Mutating an antibody Fv against a Streptomyces DUF6082 family protein

Target, a DUF6082 family protein from Streptomyces: MQLLKANQLICTLSLRDRLGFVRDGDLPFFASMVMSSDVCRRYWNRFGDLRAQEAEGNERAEHFTRVLDQAARSHPQAQTTAA

Starting Fv, with heavy (HC) and light (LC) chains each numbered sequentially: VH: QVQLVQSGAEVKKPGSSVKVSCKASGGTFSNSIISWVRQAPGQGLEWMGGIIVSLGGTNYAQKFQGRVTITADESTSTAYMELSSLRSEDTAVYYCARGIGPRFGPAFGVWGQGTTVTVSS VL: QSVLTQPPSVSEAPRQRVTISCSGSSSDFEDASVNWYQQLPGKAPKLLIYYNNKRASGVSDRFSGSKSGTSASLAISGLQSEDEADYYCAAYDRSRNENVFGGGTQLTVL

The predicted pose of the binder on its target:
């Protein structure tokens, strides 16, 4: 259930990014908000490499996955959400 | 129309905590980001932090890290900001703002009316 | 620390045009969207401009925004007494992972 919500959120952000609705300087903010969620970081641990493989050969998709991966890795003080 | 309605004014002693509510009506609350912005008397706007509602992720401005807690309750469409260890310089108007919905704009498009918090002995 | 710098005040006569600048201190702001807010006396802020130059719904076309590099500008043409307010720019500061506001500009219509 929660991993499905994380996938939906990340796919929505990916679609908006590919359509040009997310400026490059703004993507790190959205990525940071998404990856502040423990559920989204767990999703990325499980599926992030697959998404990176699927992005190969597409510059925009590669940029997207790098930014999200960096946000997930750099979340140093993540409090595990209790609920 | 989307509206954000905040709880009423608070008078607090130094060292205590305050919790301000922000109830959303109209529009989608899920997948939105609710931010909190404060304004001390005669001063400018200061972003405190935000929450991505559906999954509970939060980011806080470094200045408030450790003193601020932002939460949300999807069942009541209400966000909360709690500021602890209050000092006189925390006297301000506190605004909630809905900035980023499912279609991800960076701007704060809808603002609450503000909640005055006065910290005095 | 990235700072958005605005002039503390600007003034201009009715029906004239005024510009309010917003300068970012870091190259990180070259790619960031700049937003502009109007705050009338005693009121909550109101979004005017997002994504550097797009007007929010219901905002008069007398308001326009632009951005070049780390500098952004809000222009108000056909000044009216109702435009007397404080104006704030805002952007995301990626180095600190936080949103920042400029210091605000008080507009006086003479």
């Amino acid at each position: 259930m929660q991993l499905l919500k994380a996938n939906q959120l990340i796919c929505t952000l990916s679609l908006r990014d590919r359509l040009g609705f997310v400026r490059d300087g703004d993507l790190p903010f959205f990525a940071s908000m998404v990856m502040s969620s423990d559920v989204c970081r767990r999703y990325w641990n499980r599926f992030g490499d697959l998404r990176a493989q699927e992005a190969e050969g597409n510059e925009r998709a590669e940029h997207f996955t790098r930014v999200l991966d960096q946000a997930a890795r750099s979340h140093p003080q993540a409090q595990t959400t209790a609920a | 129309q989307v509206q954000l309605v905040q709880s009423g004014a608070e008078v607090k002693k130094p060292g205590s905590s305050v919790k301000v509510s922000c109830k959303a009506s109209g529009g989608t609350f899920s997948n939105s980001i609710i931010s909190w912005v404060r304004q001390a008397p005669g001063q400018g706007l200061e972003w405190m932090g935000g929450i991505i509602v559906s999954l509970g992720g939060t980011n806080y401005a470094q200045k408030f890290q450790g003193r601020v807690t932002i939460t949300a309750d999807e069942s009541t469409s209400t966000a909360y900001m709690e500021l602890s260890s209050l000092r006189s310089e925390d006297t301000a108007v506190y605004y909630c703002a809905r900035g980023i919905g499912p279609r991800f704009g960076p701007a704060f498009g809808v603002w609450g009316q503000g909640t005055t918090v006065t910290v005095s002995s | 620390q990235s700072v958005l710098t605005q002039p503390p005040s600007v003034s201009e006569a009715p029906r004239q045009r005024v510009t309010i600048s917003c300068s970012g201190s870091s190259s990180d702001f070259e790619d960031a969207s700049v937003n502009w807010y109007q705050q009338l006396p005693g009121k909550a802020p109101k979004l005017l401009i997002y994504y550097n130059n797009k007007r929010a719904s219901g905002v008069s076309d007398r308001f326009s925004g632009s951005k070049s590099g780390t500098s952004a500008s809000l222009a108000i043409s056909g000044l009216q007494s109702e435009d007397e307010a404080d104006y704030y720019c805002a952007a995301y500061d990626r180095s600190r992972n936080e949103n920042v506001f400029g210091g605000g500009t008080q507009l006086t219509v003479l």

Every structure and every effect on binding described here is a computed prediction rather than a measurement.

Trial 1. What does HC L55I, in CDR-H2, do to binding? Result: Predicted affinity is higher, and the mutant becomes the parent sequence. Leucine lies against target Lys5 and makes a backbone hydrogen bond to Ser37, whereas isoleucine nestles among Leu9, Val34, Ser37 and Cys40. Its shape probably suits this largely nonpolar patch, although HC Asn59 loses its hydrogen bonds to target Ser32.

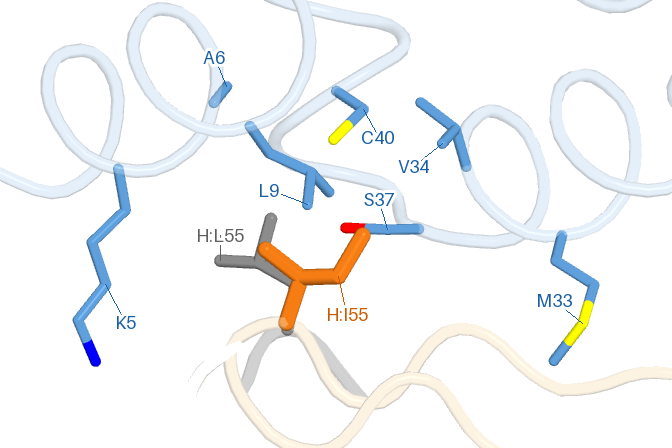
HC L55I, with the old side chain gray, the new one orange, and target residues including Leu9, Val34 and Cys40 blue. The close-ups each come from a single predicted structure, whose polar contacts are dashed; the text goes by what most predictions agree on, which may be fewer bonds.

Trial 2. How does HC G50W, in CDR-H2, fare? Result: It is predicted to destabilize the complex greatly. Glycine only grazes target Met33, and with tryptophan the Fv cannot be placed reliably. There may be no room for a large ring here.

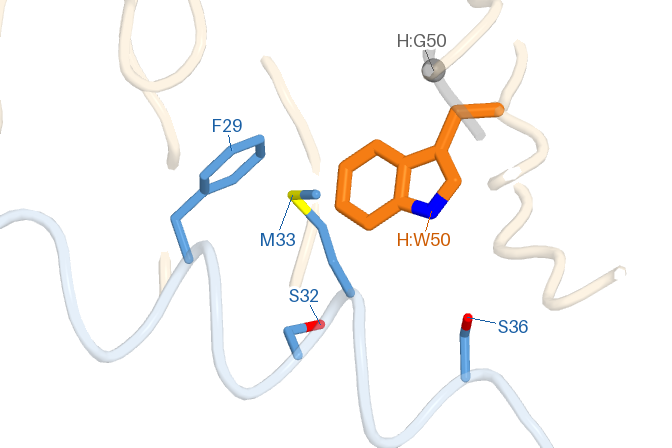
HC G50W with target Phe29, Ser32 and Met33.

Trial 3. What if HC S54E and HC G57Q, in CDR-H2, are combined with LC S33Y, in CDR-L1? Result: Predicted affinity is far lower, and no dependable binding mode emerges. Both original HC residues make only faint contact, while LC Ser33 hydrogen-bonds to target Asp26. Losing that bonding could hurt, but no single mutation can be blamed.

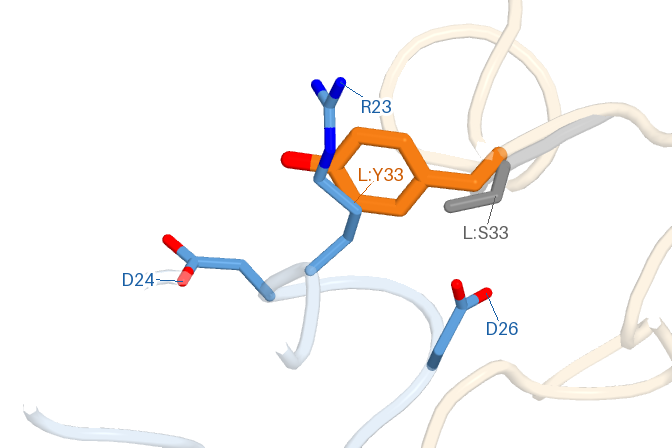
LC S33Y, laid onto the earlier pose, with target Arg23, Asp24 and Asp26.

Trial 4. What follows from HC F104N, in CDR-H3? Result: Predicted affinity is lower. Phenylalanine rests against target Leu9, Thr12, Leu13 and Phe30, while asparagine merely brushes Arg16. A polar amide seems a poor match for that hydrophobic surface.

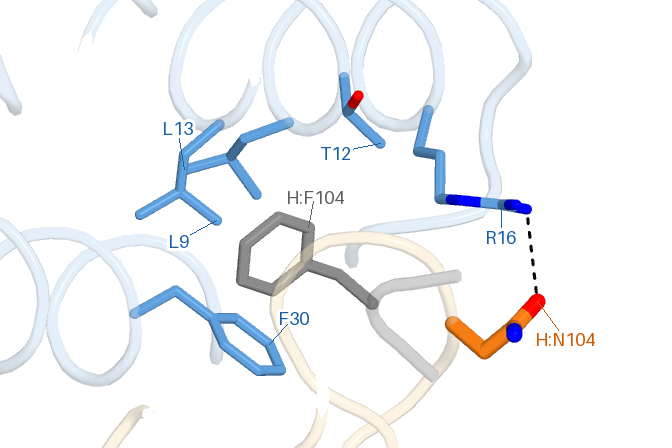
HC F104N with target Leu9, Leu13, Arg16 and Phe30.

Trial 5. How does LC A32D, in CDR-L1, affect the complex? Result: The mutation is predicted to destabilize it. Alanine lightly touches target Gly25 and Asp26. Aspartate reaches only Gly25, and neighboring LC Ser33 loses its backbone hydrogen bond to target Asp26. Repulsion between the carboxylates is a plausible cause.

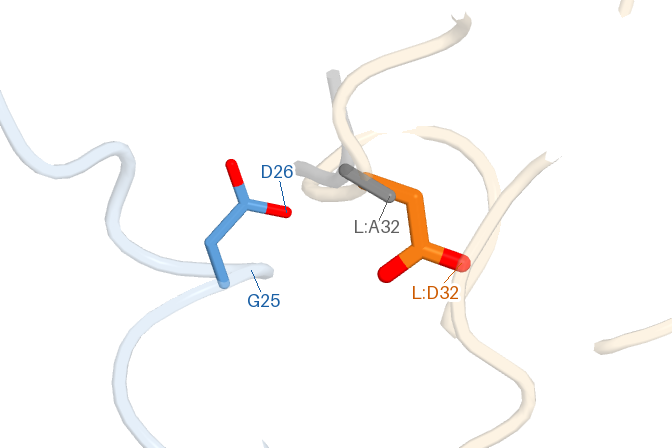
LC A32D with target Gly25 and Asp26.

Trial 6. What happens with HC F104P? Result: Predicted affinity is about the same, and phenylalanine stays. Proline trades the patch around target Leu9 and Phe30 for contact with Phe21. This alternative nonpolar contact may compensate in a way that asparagine cannot.

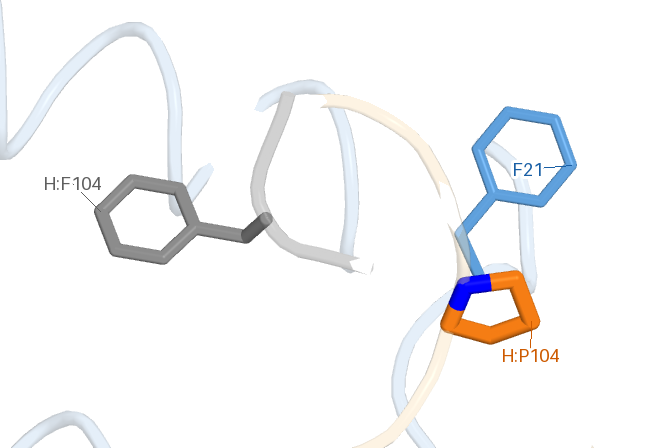
HC F104P with target Phe21, the old binder laid onto the new pose.

Trial 7. Does LC N52A, in CDR-L2, alter binding? Result: Predicted stability hardly changes, so the parent sequence stands. Asparagine only skims target Arg23 and alanine has no lasting contact, suggesting that the amide contributes little.

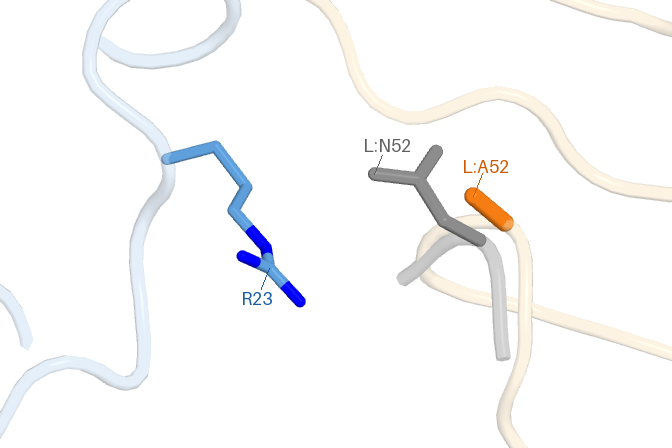
LC N52A with target Arg23.

Trial 8. What is the effect of HC R103L, in CDR-H3? Result: It is predicted to stabilize the complex and is carried forward. Arginine scarcely meets target Arg16, whereas leucine makes a backbone hydrogen bond to it and leans on Leu9. The gain probably combines added nonpolar contact with the removal of one positive charge from beside another.

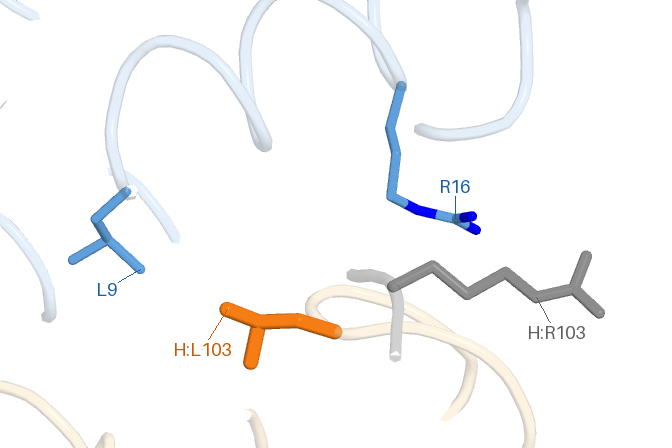
HC R103L with target Leu9 and Arg16.

Trial 9. What about HC P102E, next door? Result: Predicted affinity is essentially unchanged, and proline is retained. Proline sits against target Arg16, which glutamate hardly reaches. Despite the opposite charges, no salt bridge appears.

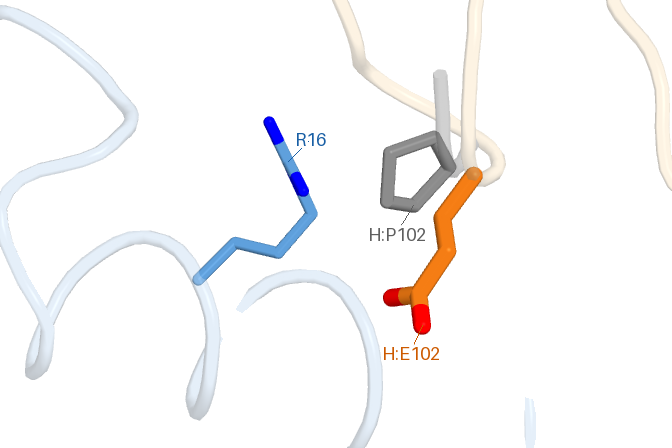
HC P102E with target Arg16.

Trial 10. How does the complex respond to HC G50R? Result: Predicted affinity is much lower. Where glycine just touches target Met33, arginine hydrogen-bonds to Ser32, but the Fv shifts. HC Ile33 loses target Phe30, and HC Ile52 loses target Leu9 and Val34. As with tryptophan, bulk here appears to disrupt the fit.

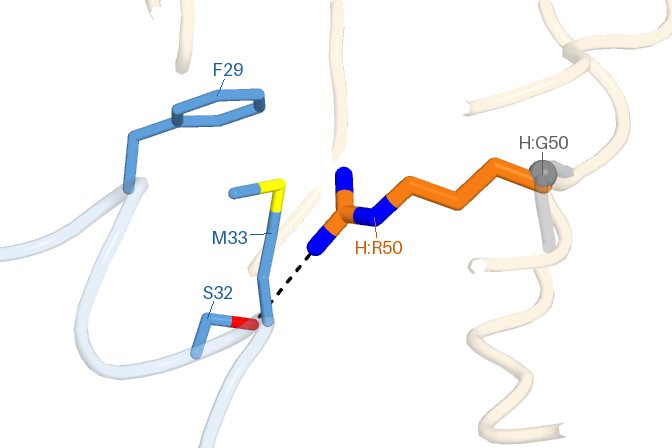
HC G50R with target Phe29, Ser32 and Met33, the old binder laid onto the new pose.

Trial 11. What does HC I55F do? Result: It is predicted to destabilize the complex. The ring keeps isoleucine's contacts with target Leu9, Ser37 and Cys40 and adds Lys5, Ala6 and Val39. However, HC Glu74 in the framework loses its salt bridge to target Lys5, which may outweigh the broader contact.

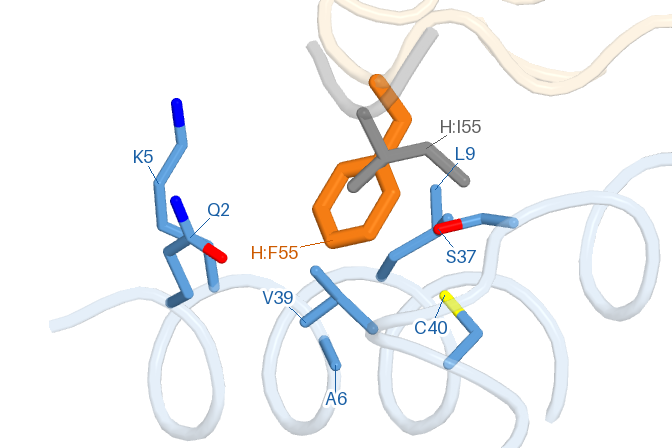
HC I55F with target Lys5, Leu9, Val39 and Cys40.

Trial 12. How do HC G50M, HC I55S and LC S33I act together? Result: Predicted affinity is far lower. HC Met50 gains packing against target Phe29 and Met33, but HC Ser55 keeps only a trace of isoleucine's contacts. LC Ile33 lies against target Arg23 and Asp26 without serine's hydrogen bonds, and LC Asp31 loses its backbone bond to target Gly25. Any of the mutations could contribute.

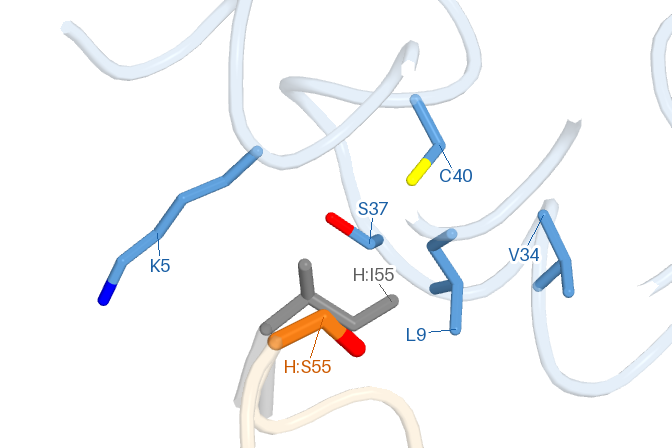
HC I55S with target Leu9, Ser37 and Cys40.

Trial 13. What comes of LC N52D? Result: Predicted affinity is higher, and the mutation joins the parent sequence. A glancing contact with target Arg23 becomes a salt bridge. Since alanine here makes little difference, the negative charge is the likely cause. HC Phe104 also gains a backbone hydrogen bond to target Arg16.

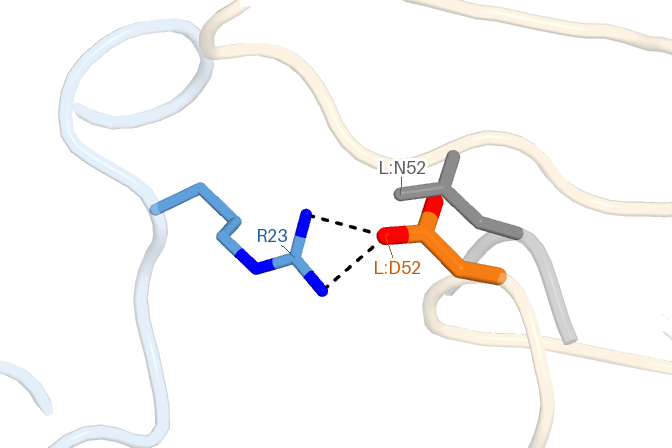
LC N52D with target Arg23.

Trial 14. Does HC I33V, in CDR-H1, change anything? Result: Predicted stability is much the same, and isoleucine remains. Valine keeps the contacts with target Phe30 and Met33 and adds Phe29, so a slightly smaller branched side chain seems sufficient.

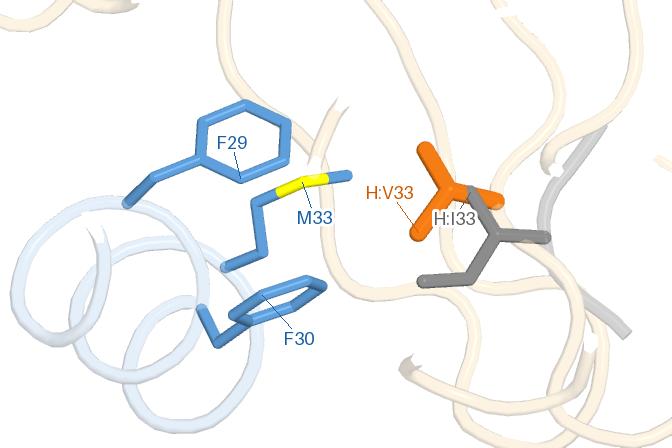
HC I33V with target Phe29, Phe30 and Met33.

Trial 15. What if HC S54L (CDR-H2), LC Y51F (CDR-L2) and LC Y92P (CDR-L3) are made at once? Result: The set is predicted to stabilize the complex, and all three are kept. HC Leu54 rests on target Lys5, which serine only brushes. LC Phe51 still meets target Phe21 and Arg23 but lacks tyrosine's hydrogen bond to the Gly20 backbone. LC Pro92 contacts target Asp26 and Phe29, giving up Pro28 and a hydrogen bond to the Phe29 backbone. Meanwhile, HC Asn59 gains hydrogen bonds to that backbone and to target Ser32. This trial cannot apportion the credit.

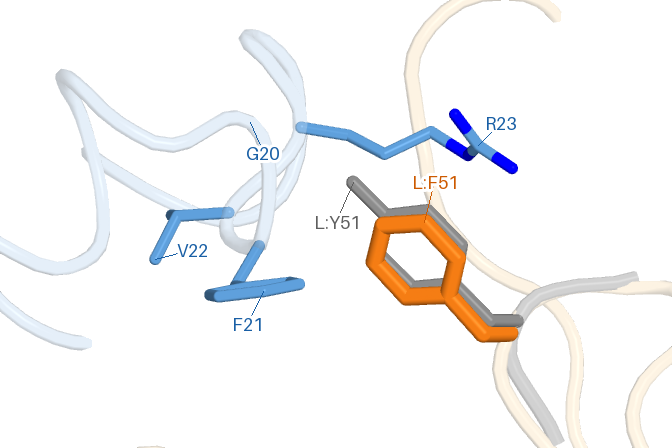
LC Y51F with target Gly20, Phe21 and Arg23.

Trial 16. How does HC I33A fare? Result: Predicted affinity is lower. Isoleucine's contacts with target Phe30 and Met33 disappear, and HC Ile52 loses target Val34. Unlike valine, alanine appears too short to reach this surface.

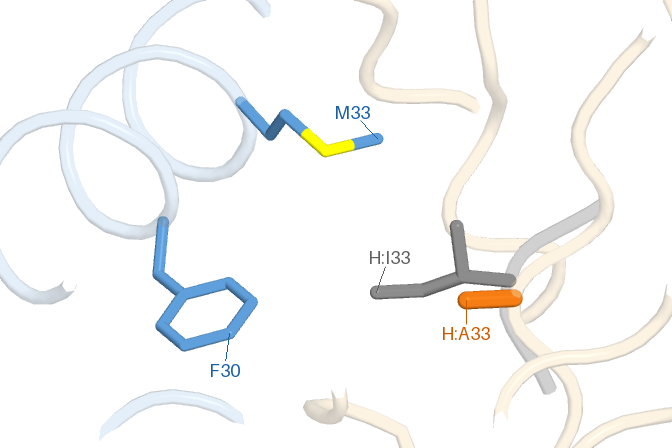
HC I33A with target Phe30 and Met33.

Trial 17. What does the reversion LC F51Y do? Result: Predicted affinity is about level, so the parent sequence is kept. Tyrosine stays against target Phe21 and hydrogen-bonds to its backbone and to Arg16, but no longer lies on Arg23. The tie suggests that the gain in trial 15 owes more to HC S54L, LC Y92P or both.

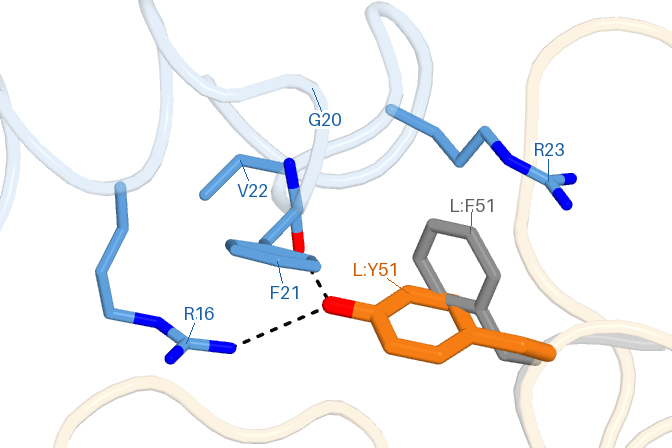
LC F51Y with target Arg16, Phe21 and Arg23.

The best design comes from trial 15 and carries HC S54L, L55I and R103L with LC Y51F, N52D and Y92P. Its interface is confidently modelled, and its predicted affinity is far higher than that of the starting Fv.

Final sequence: VH: QVQLVQSGAEVKKPGSSVKVSCKASGGTFSNSIISWVRQAPGQGLEWMGGIIVLIGGTNYAQKFQGRVTITADESTSTAYMELSSLRSEDTAVYYCARGIGPLFGPAFGVWGQGTTVTVSS VL: QSVLTQPPSVSEAPRQRVTISCSGSSSDFEDASVNWYQQLPGKAPKLLIYFDNKRASGVSDRFSGSKSGTSASLAISGLQSEDEADYYCAAPDRSRNENVFGGGTQLTVL

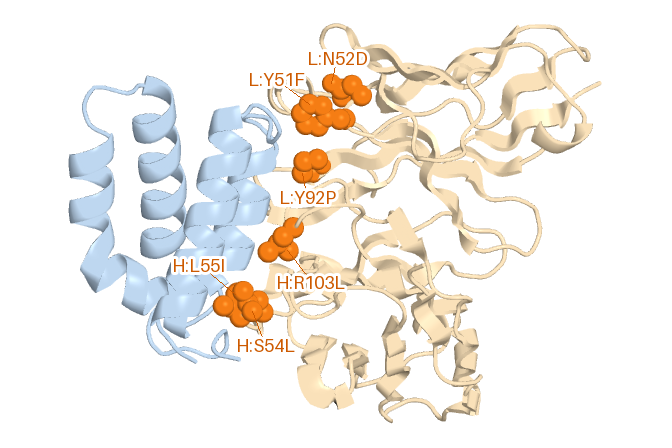
The final complex, with the target pale blue, the binder pale orange and side chains that differ from the start as orange spheres.

What does this target want from a binder? The predictions favor nonpolar HC side chains against target Leu9, Phe30, Met33 and Val34: isoleucine or valine at HC 33, isoleucine at HC 55 and leucine at HC 103, alongside the unmutated HC Ile52. Phenylalanine at HC 104 covers the same surface, though proline does about as well while contacting target Phe21.

Along target Phe21 to Asp26, they favor an aromatic ring at LC 51 and aspartate at LC 52 to pair with target Arg23. LC Ser33 supplies hydrogen bonds to target Asp26, although it is never mutated alone, and HC Leu54 and LC Pro92 are supported only as part of a set.

The predictions argue against bulk in place of HC Gly50, alanine at HC 33, phenylalanine at HC 55, asparagine at HC 104 and an acidic side chain at LC 32.